Substitution analysis of a minibinder against WcaF

The target is WcaF, a putative bacterial colanic acid biosynthesis acetyltransferase.

Target sequence: MAKTIIQDLSRFKMPDGFRGKPGWYVQLWWIVQGTLFALSPQFLYGYRRWLLRLFGAKVGKGAIIRPTVRFQFPWKVTLGENAWIGDDVILYSLGPISVGDNAVVSQRSYLCTGSHDPGLPEFPIWQQPIIIESECWIATDVYVGPGVTIGQGTIVGARSSVFKSLPPMKVCVGSPARPVRDRQ

Starting binder sequence: SLHFLQSPDFQRRMRKFIERTARIRELEAELARVRARYEREGAEADKERILDLELDIDRNEMKIQLL

The two are predicted to dock like this:
């Protein structure tokens, strides 16, 4: 007797090279992130920058990354000069994530570069880049989805959900986020 | 000993922490009042006020993280 299944996870396959590093390297990063990175004293900002660079991230001078920040694959991440990455931010870098110079990503925000296609039973994984341009301020508890560019200097208000790219020099809010005024 | 508790740098950091924590609580109370008014009246000015309060809270929380 044949069953009709619209989502069959036994058929899921991770695409070749999707992670960008071999499995042992990915495992090594997960161990290091949970220990050497997460347990680092808060004031050791240079140490965290160095450790991220060791694992392939591009990290600008003066970037401030809290020890509670999580990176899926740091080798796909670029953080600009003086960028601030607040507590419990998730850089879910299945695809590339770029945070520009002097941009702020506030606590608990989630930059998600990957998803699945629910229209296929294999539930295939895919990724698209996220670009936070320079001088942006992503406020607390913001979701940013795959393929989004947030234009230079734009502020995204707390608890917003960003599914489409946003123009520069605006204040945007909501789920879905929309421009509501010019940034002064 | 507890000499570090008397250092000017520690005392400055502690004062800032106390000030920002108090400020956040003031902002949260105002936010609650404005949200309640917005639910009753739907005024566009209250919607903009809510946004500004949320950003101000976020700014103070980020500043605490940098102490």

All structures and effects described here are computational predictions, with no laboratory measurement behind them.

The first variant, D58A, alters an aspartate in the binder's second helix that hydrogen-bonds to target S106, Q107 and W137 and lies against target W137 and A139. Predicted binding is far weaker than for the starting design, which remains the current lead. The variant cannot be placed reliably on the target, probably because a methyl group cannot accept the hydrogen bonds that anchor the carboxylate.

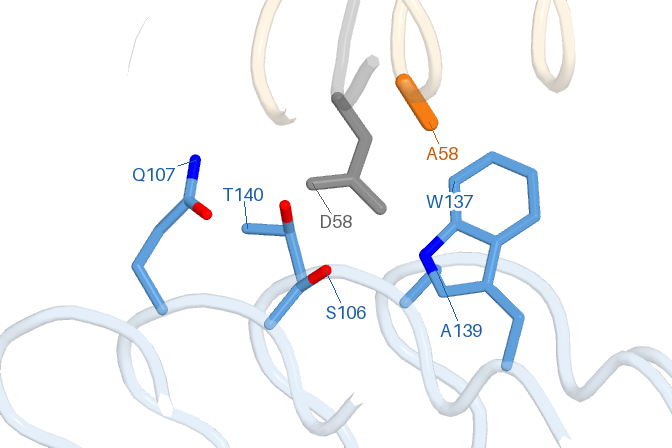
Binder substitution D58A near target S106, Q107 and W137, with the old side chain in gray, the new one in orange and target residues in blue. Here and below, any dashes link polar atoms that lie close in one sampled model; a bond that most other predictions lack is treated as absent in the text.

In E61S+M62T+Q65L, binder E61 originally hydrogen-bonds to target Q107, and M62 rests on target W84, G86 and S106. Binder Q65 hydrogen-bonds to target Q107 and, through backbone atoms, to target R66 and D87. The calculation disfavors the combination, and it is set aside. No dependable bound arrangement emerges. Lost polar groups and shorter reach at position 62 may both contribute.

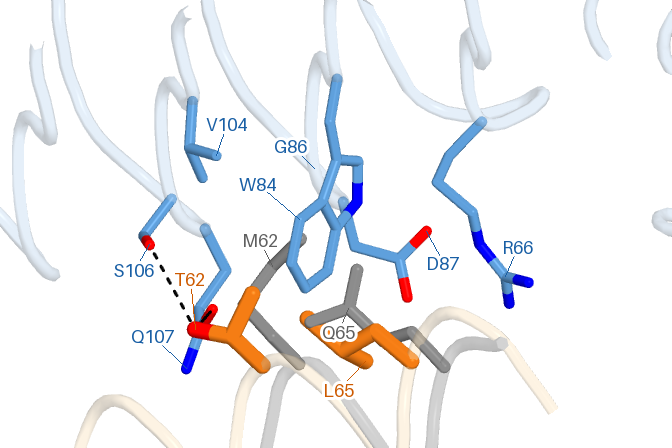
Binder Q65L and M62T with target R66, W84, D87 and Q107.

D52G+L55V+L66D changes an aspartate that forms a salt bridge with target R181, a leucine lying on target W137 and I155, and another leucine against target I64 and W84. Predicted binding is much weaker, so the current lead stands. The bound geometry is uncertain, but removing an ion pair, shortening a hydrophobic side chain and putting a charge beside a nonpolar patch could each be costly.

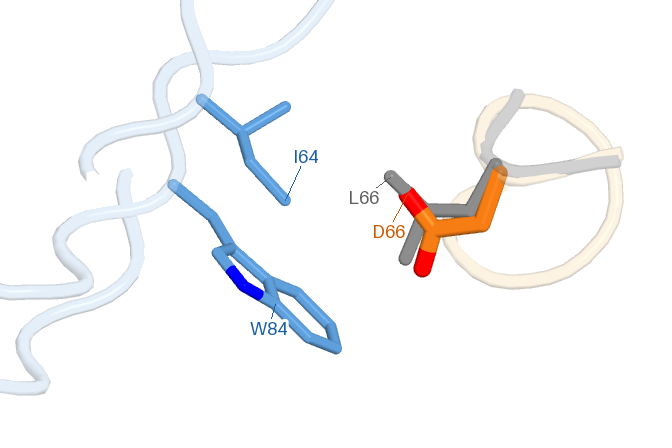
Binder L66D, superimposed on the earlier design's pose, beside target I64 and W84.

Q65N shortens the binder glutamine that engages target R66, D87 and Q107 by one methylene. This variant is disfavored by the calculation and is not kept. Its contacts cannot be assigned with confidence. Because the amide is preserved, the result suggests that reach matters here as well as polarity.

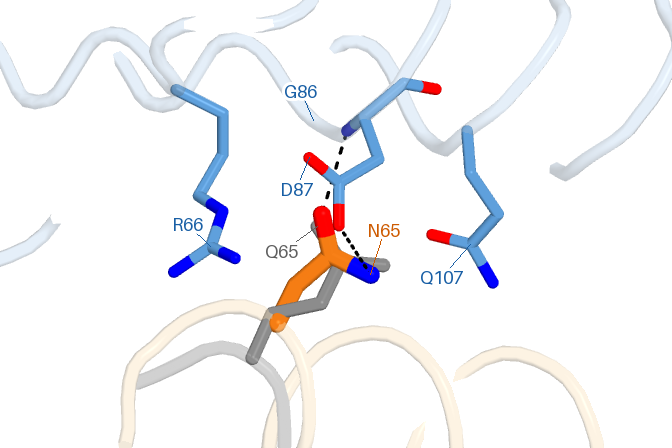
Binder Q65N with target R66, G86, D87 and Q107.

K63L replaces a second-helix lysine that has no persistent contact with the target. Predicted binding is stronger, and the variant becomes the current lead. The new leucine settles against target W84, an indole already touched by binder M62 and L66. The gain plausibly comes from extending the hydrophobic cover over this ring.

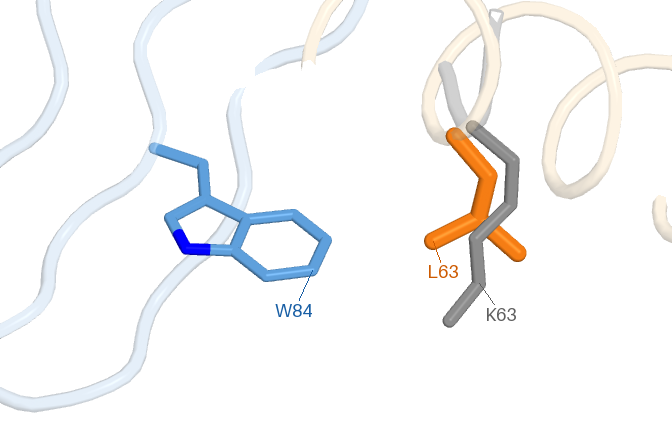
Binder K63L beside target W84.

D58Y puts an aromatic ring in place of the aspartate, which in the current lead contacts target S106, Q107, W137 and A139 and also hydrogen-bonds to the backbone of target T140. The calculation strongly disfavors it, and D58 stays. No well-defined complex is obtained. Tyrosine lacks the carboxylate and is probably too bulky for this polar site.

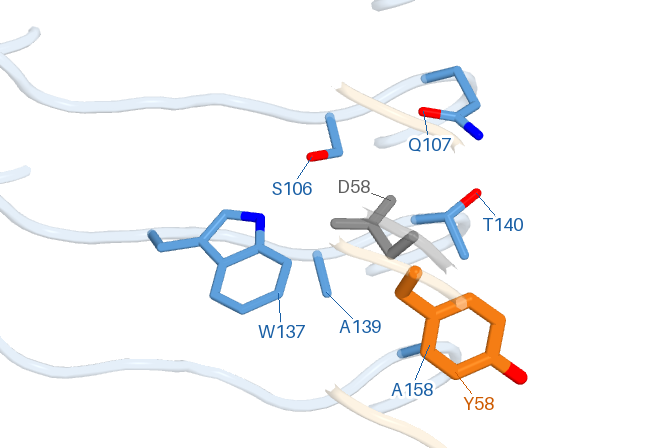
Binder D58Y among target S106, Q107, W137, T140 and A158.

D58N exchanges the same aspartate, with its bonds to target S106, Q107, W137 and T140, for an amide of nearly equal size. Predicted binding is far weaker, and the variant is dropped. Its placement on the target is unresolved. Shape alone therefore seems insufficient: the site appears to need the negative charge, or an acceptor oxygen where asparagine presents a donor.

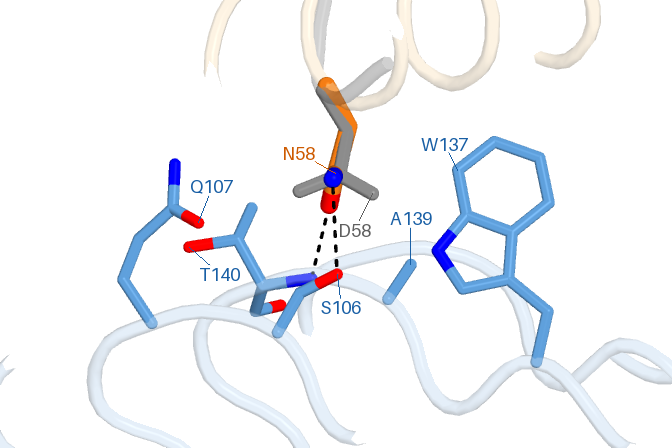
Binder D58N with target S106, Q107, W137, A139 and T140.

D58L+E61L+M62G alters that aspartate together with the glutamate bonded to target Q107 and the methionine lying over target W84 and G86. The set is heavily disfavored by the calculation, leaving the current lead unchanged. It yields no trustworthy binding mode. Given the single substitutions at position 58, loss of the carboxylate could be enough, so little can be inferred about the other two changes.

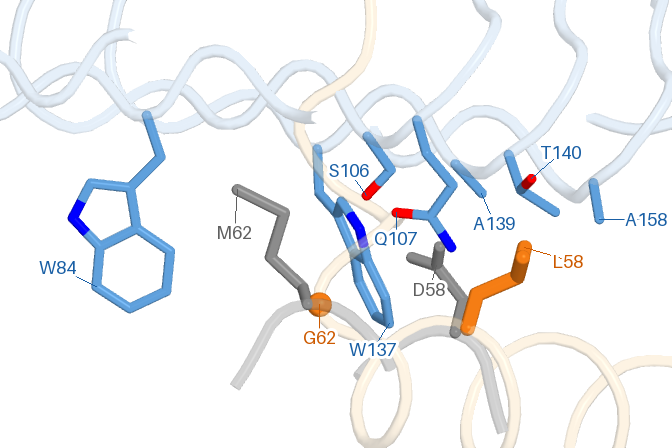
Binder D58L and M62G, overlaid on the earlier design's pose, with target W84, S106, Q107 and W137.

In L55Y+R59P+Q65M, binder L55 and R59 originally flank target W137, with L55 also touching target I155, while binder Q65 bonds to target R66, D87 and Q107. Much weaker predicted binding rules this variant out. Where it would sit is unclear. Proline may disrupt the binding helix, although the larger ring at 55 and the missing amide at 65 are also possible causes.

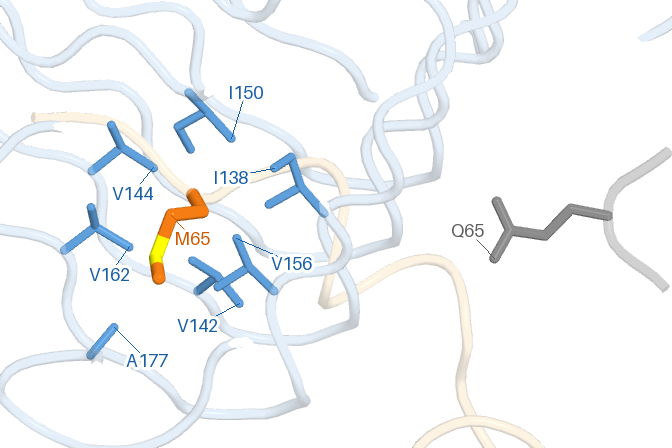
Binder Q65M, with the variant laid onto the earlier design's pose and target I138, V142, V144 and V156 drawn.

L51I moves the branch point of a binder side chain that touches target V171 and V173. The calculation favors this substitution, which joins K63L in the current lead. Isoleucine keeps only the contact with target V173, and binder D58 loses its hydrogen bond to the backbone of target T140. These contact changes do not explain the improvement.

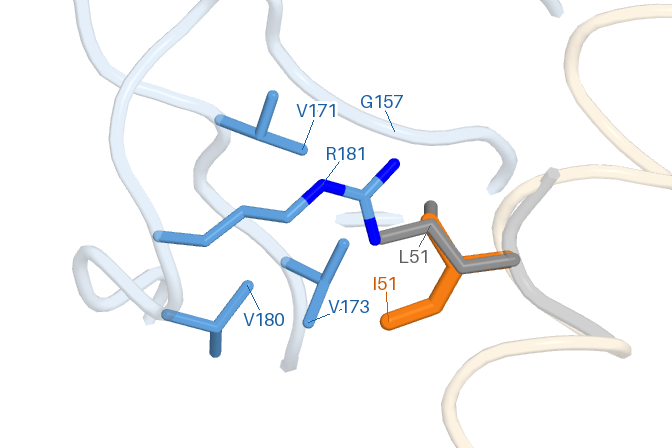
Binder L51I near target V171, V173 and V180.

E48H+D56E+R59M replaces a glutamate paired with target R181, an aspartate with no regular target partner, and the arginine resting on target W137. Predicted binding is stronger, and all three substitutions are carried forward. Binder H48 lies against target V180 and R181 and hydrogen-bonds to the latter. Binder M59 maintains the contact with target W137, while E56 remains unengaged. The added packing by histidine is a plausible source of the gain, but no variant tests it alone.

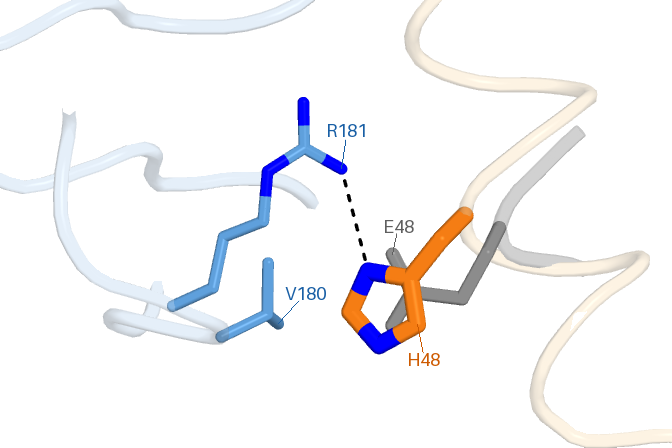
Binder E48H with target V180 and R181.

D52H substitutes the binder aspartate that still forms a salt bridge with target R181. The result is weaker predicted binding, so D52 is retained. Binder H52 finds no lasting partner. Elsewhere, binder H48 loses its contact with target V180 and binder M62 gains one with target V104. A largely neutral imidazole is presumably a poor replacement for a carboxylate facing arginine.

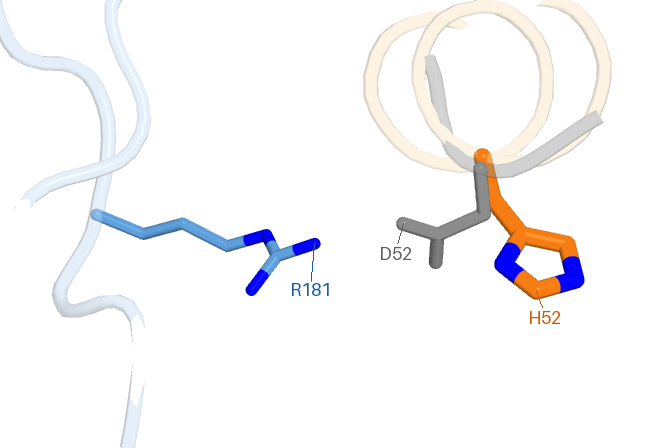
Binder D52H beside target R181.

L55A trims the binder leucine that spans target W137 and I155. The calculation disfavors this by a wide margin, and the leucine is kept. Alanine still touches target W137 but no longer reaches target I155, and a restored hydrogen bond from binder D58 to the backbone of target T140 does not compensate. The position seems to require enough nonpolar bulk to bridge both target side chains.

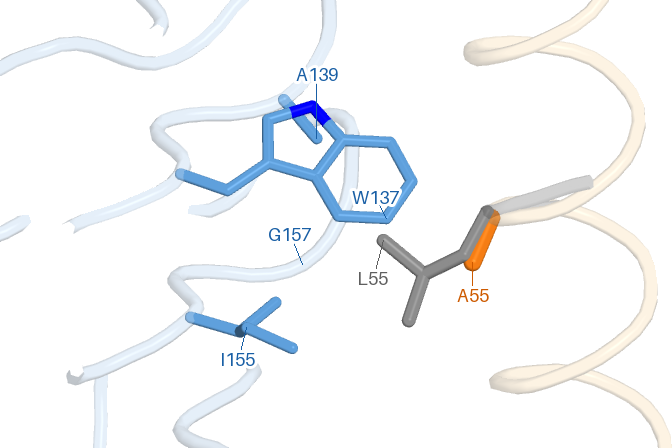
Binder L55A with target W137, A139, I155 and G157.

D58N+M59I+M62H changes the aspartate bonded to target S106, Q107 and W137, the methionine on target W137, and the methionine over target W84 and G86. Predicted binding is far weaker, and none of the substitutions is adopted. Binder N58 hydrogen-bonds to target S106 and the T140 backbone but not to target Q107 or W137. Binder I59 stays against target W137, while H62 touches target W84 and hydrogen-bonds to target S106. The altered network at position 58 is a likely cause, since D58N alone is strongly disfavored in an earlier background.

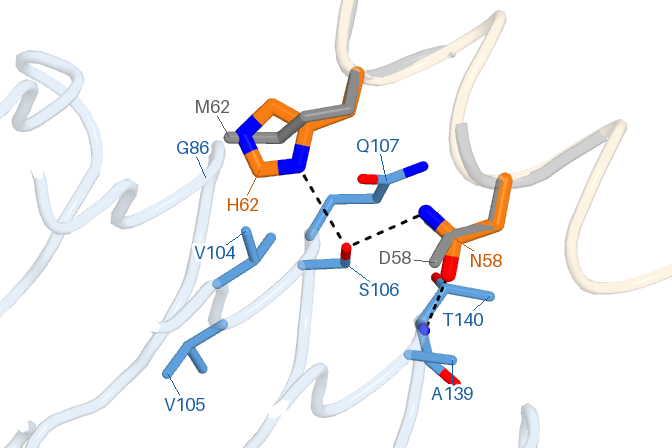
Binder D58N and M62H among target G86, S106, Q107 and T140.

K47F+M59R+E61Q replaces a lysine with no stable target contact, returns the methionine on target W137 to arginine, and neutralizes the glutamate bonded to target Q107. This combination is favored by the calculation and becomes the current lead. Binder F47 now rests on target V180, R59 lies against target W137, and Q61 preserves the hydrogen bond to target Q107. The new hydrophobic contact may account for the gain, though the three effects cannot be separated.

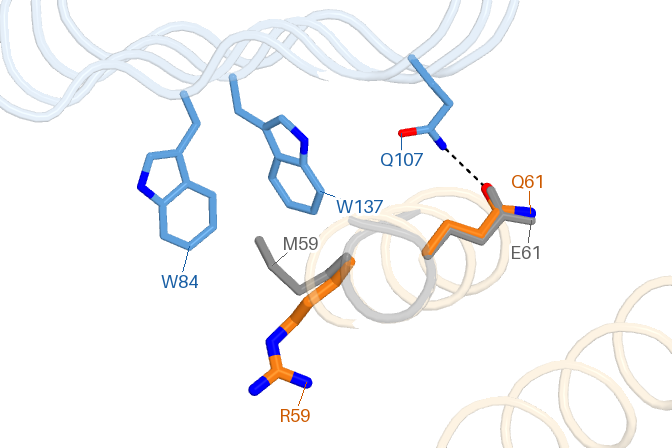
Binder M59R and E61Q with target W84, Q107 and W137.

The best design overall is this variant, which differs from the starting design by K47F+E48H+L51I+D56E+E61Q+K63L. Its predicted binding is far stronger than that of the start, and its interface is modelled with confidence.

Final binder sequence: SLHFLQSPDFQRRMRKFIERTARIRELEAELARVRARYEREGAEADFHRIIDLELEIDRNQMLIQLL

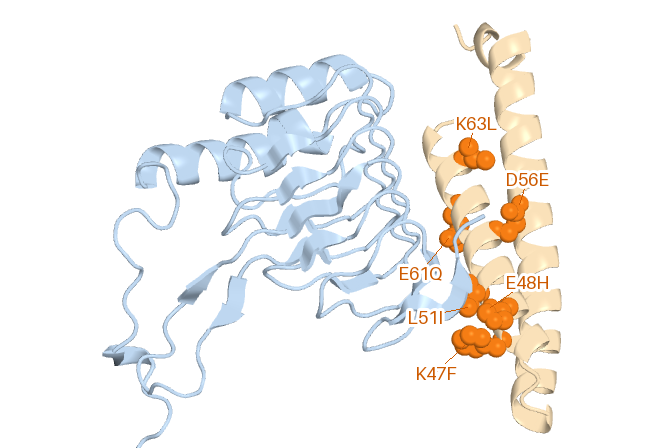
The whole final complex, with the target in pale blue, the binder in pale orange and side chains that differ from the start as orange spheres.

Against WcaF, the predictions favor an intact second helix built around binder D58, whose carboxylate bonds to target S106, Q107 and W137. Every replacement tried there, even asparagine, is strongly disfavored. The calculation also prefers an aspartate at binder position 52 to pair with target R181, and the full reach of glutamine at 65 for target R66, D87 and Q107. At binder position 61, either glutamate or glutamine supplies the hydrogen bond to target Q107.

Around these polar contacts, the favored designs cover the target's nonpolar surface: binder L55 bridges target W137 and I155, binder I51 meets target V173, and binder M62, L63 and L66 gather on target W84. Binder F47 and H48 near target V180, and a long side chain at 59 on target W137, belong to favored designs but are tested only in combinations. The predictions argue against losing the carboxylate at binder position 52 or 58 and against shortening the side chain at 55 or 65. Proline or glycine within the helix and a charge at 66 also seem best avoided, although that evidence comes only from combined substitutions.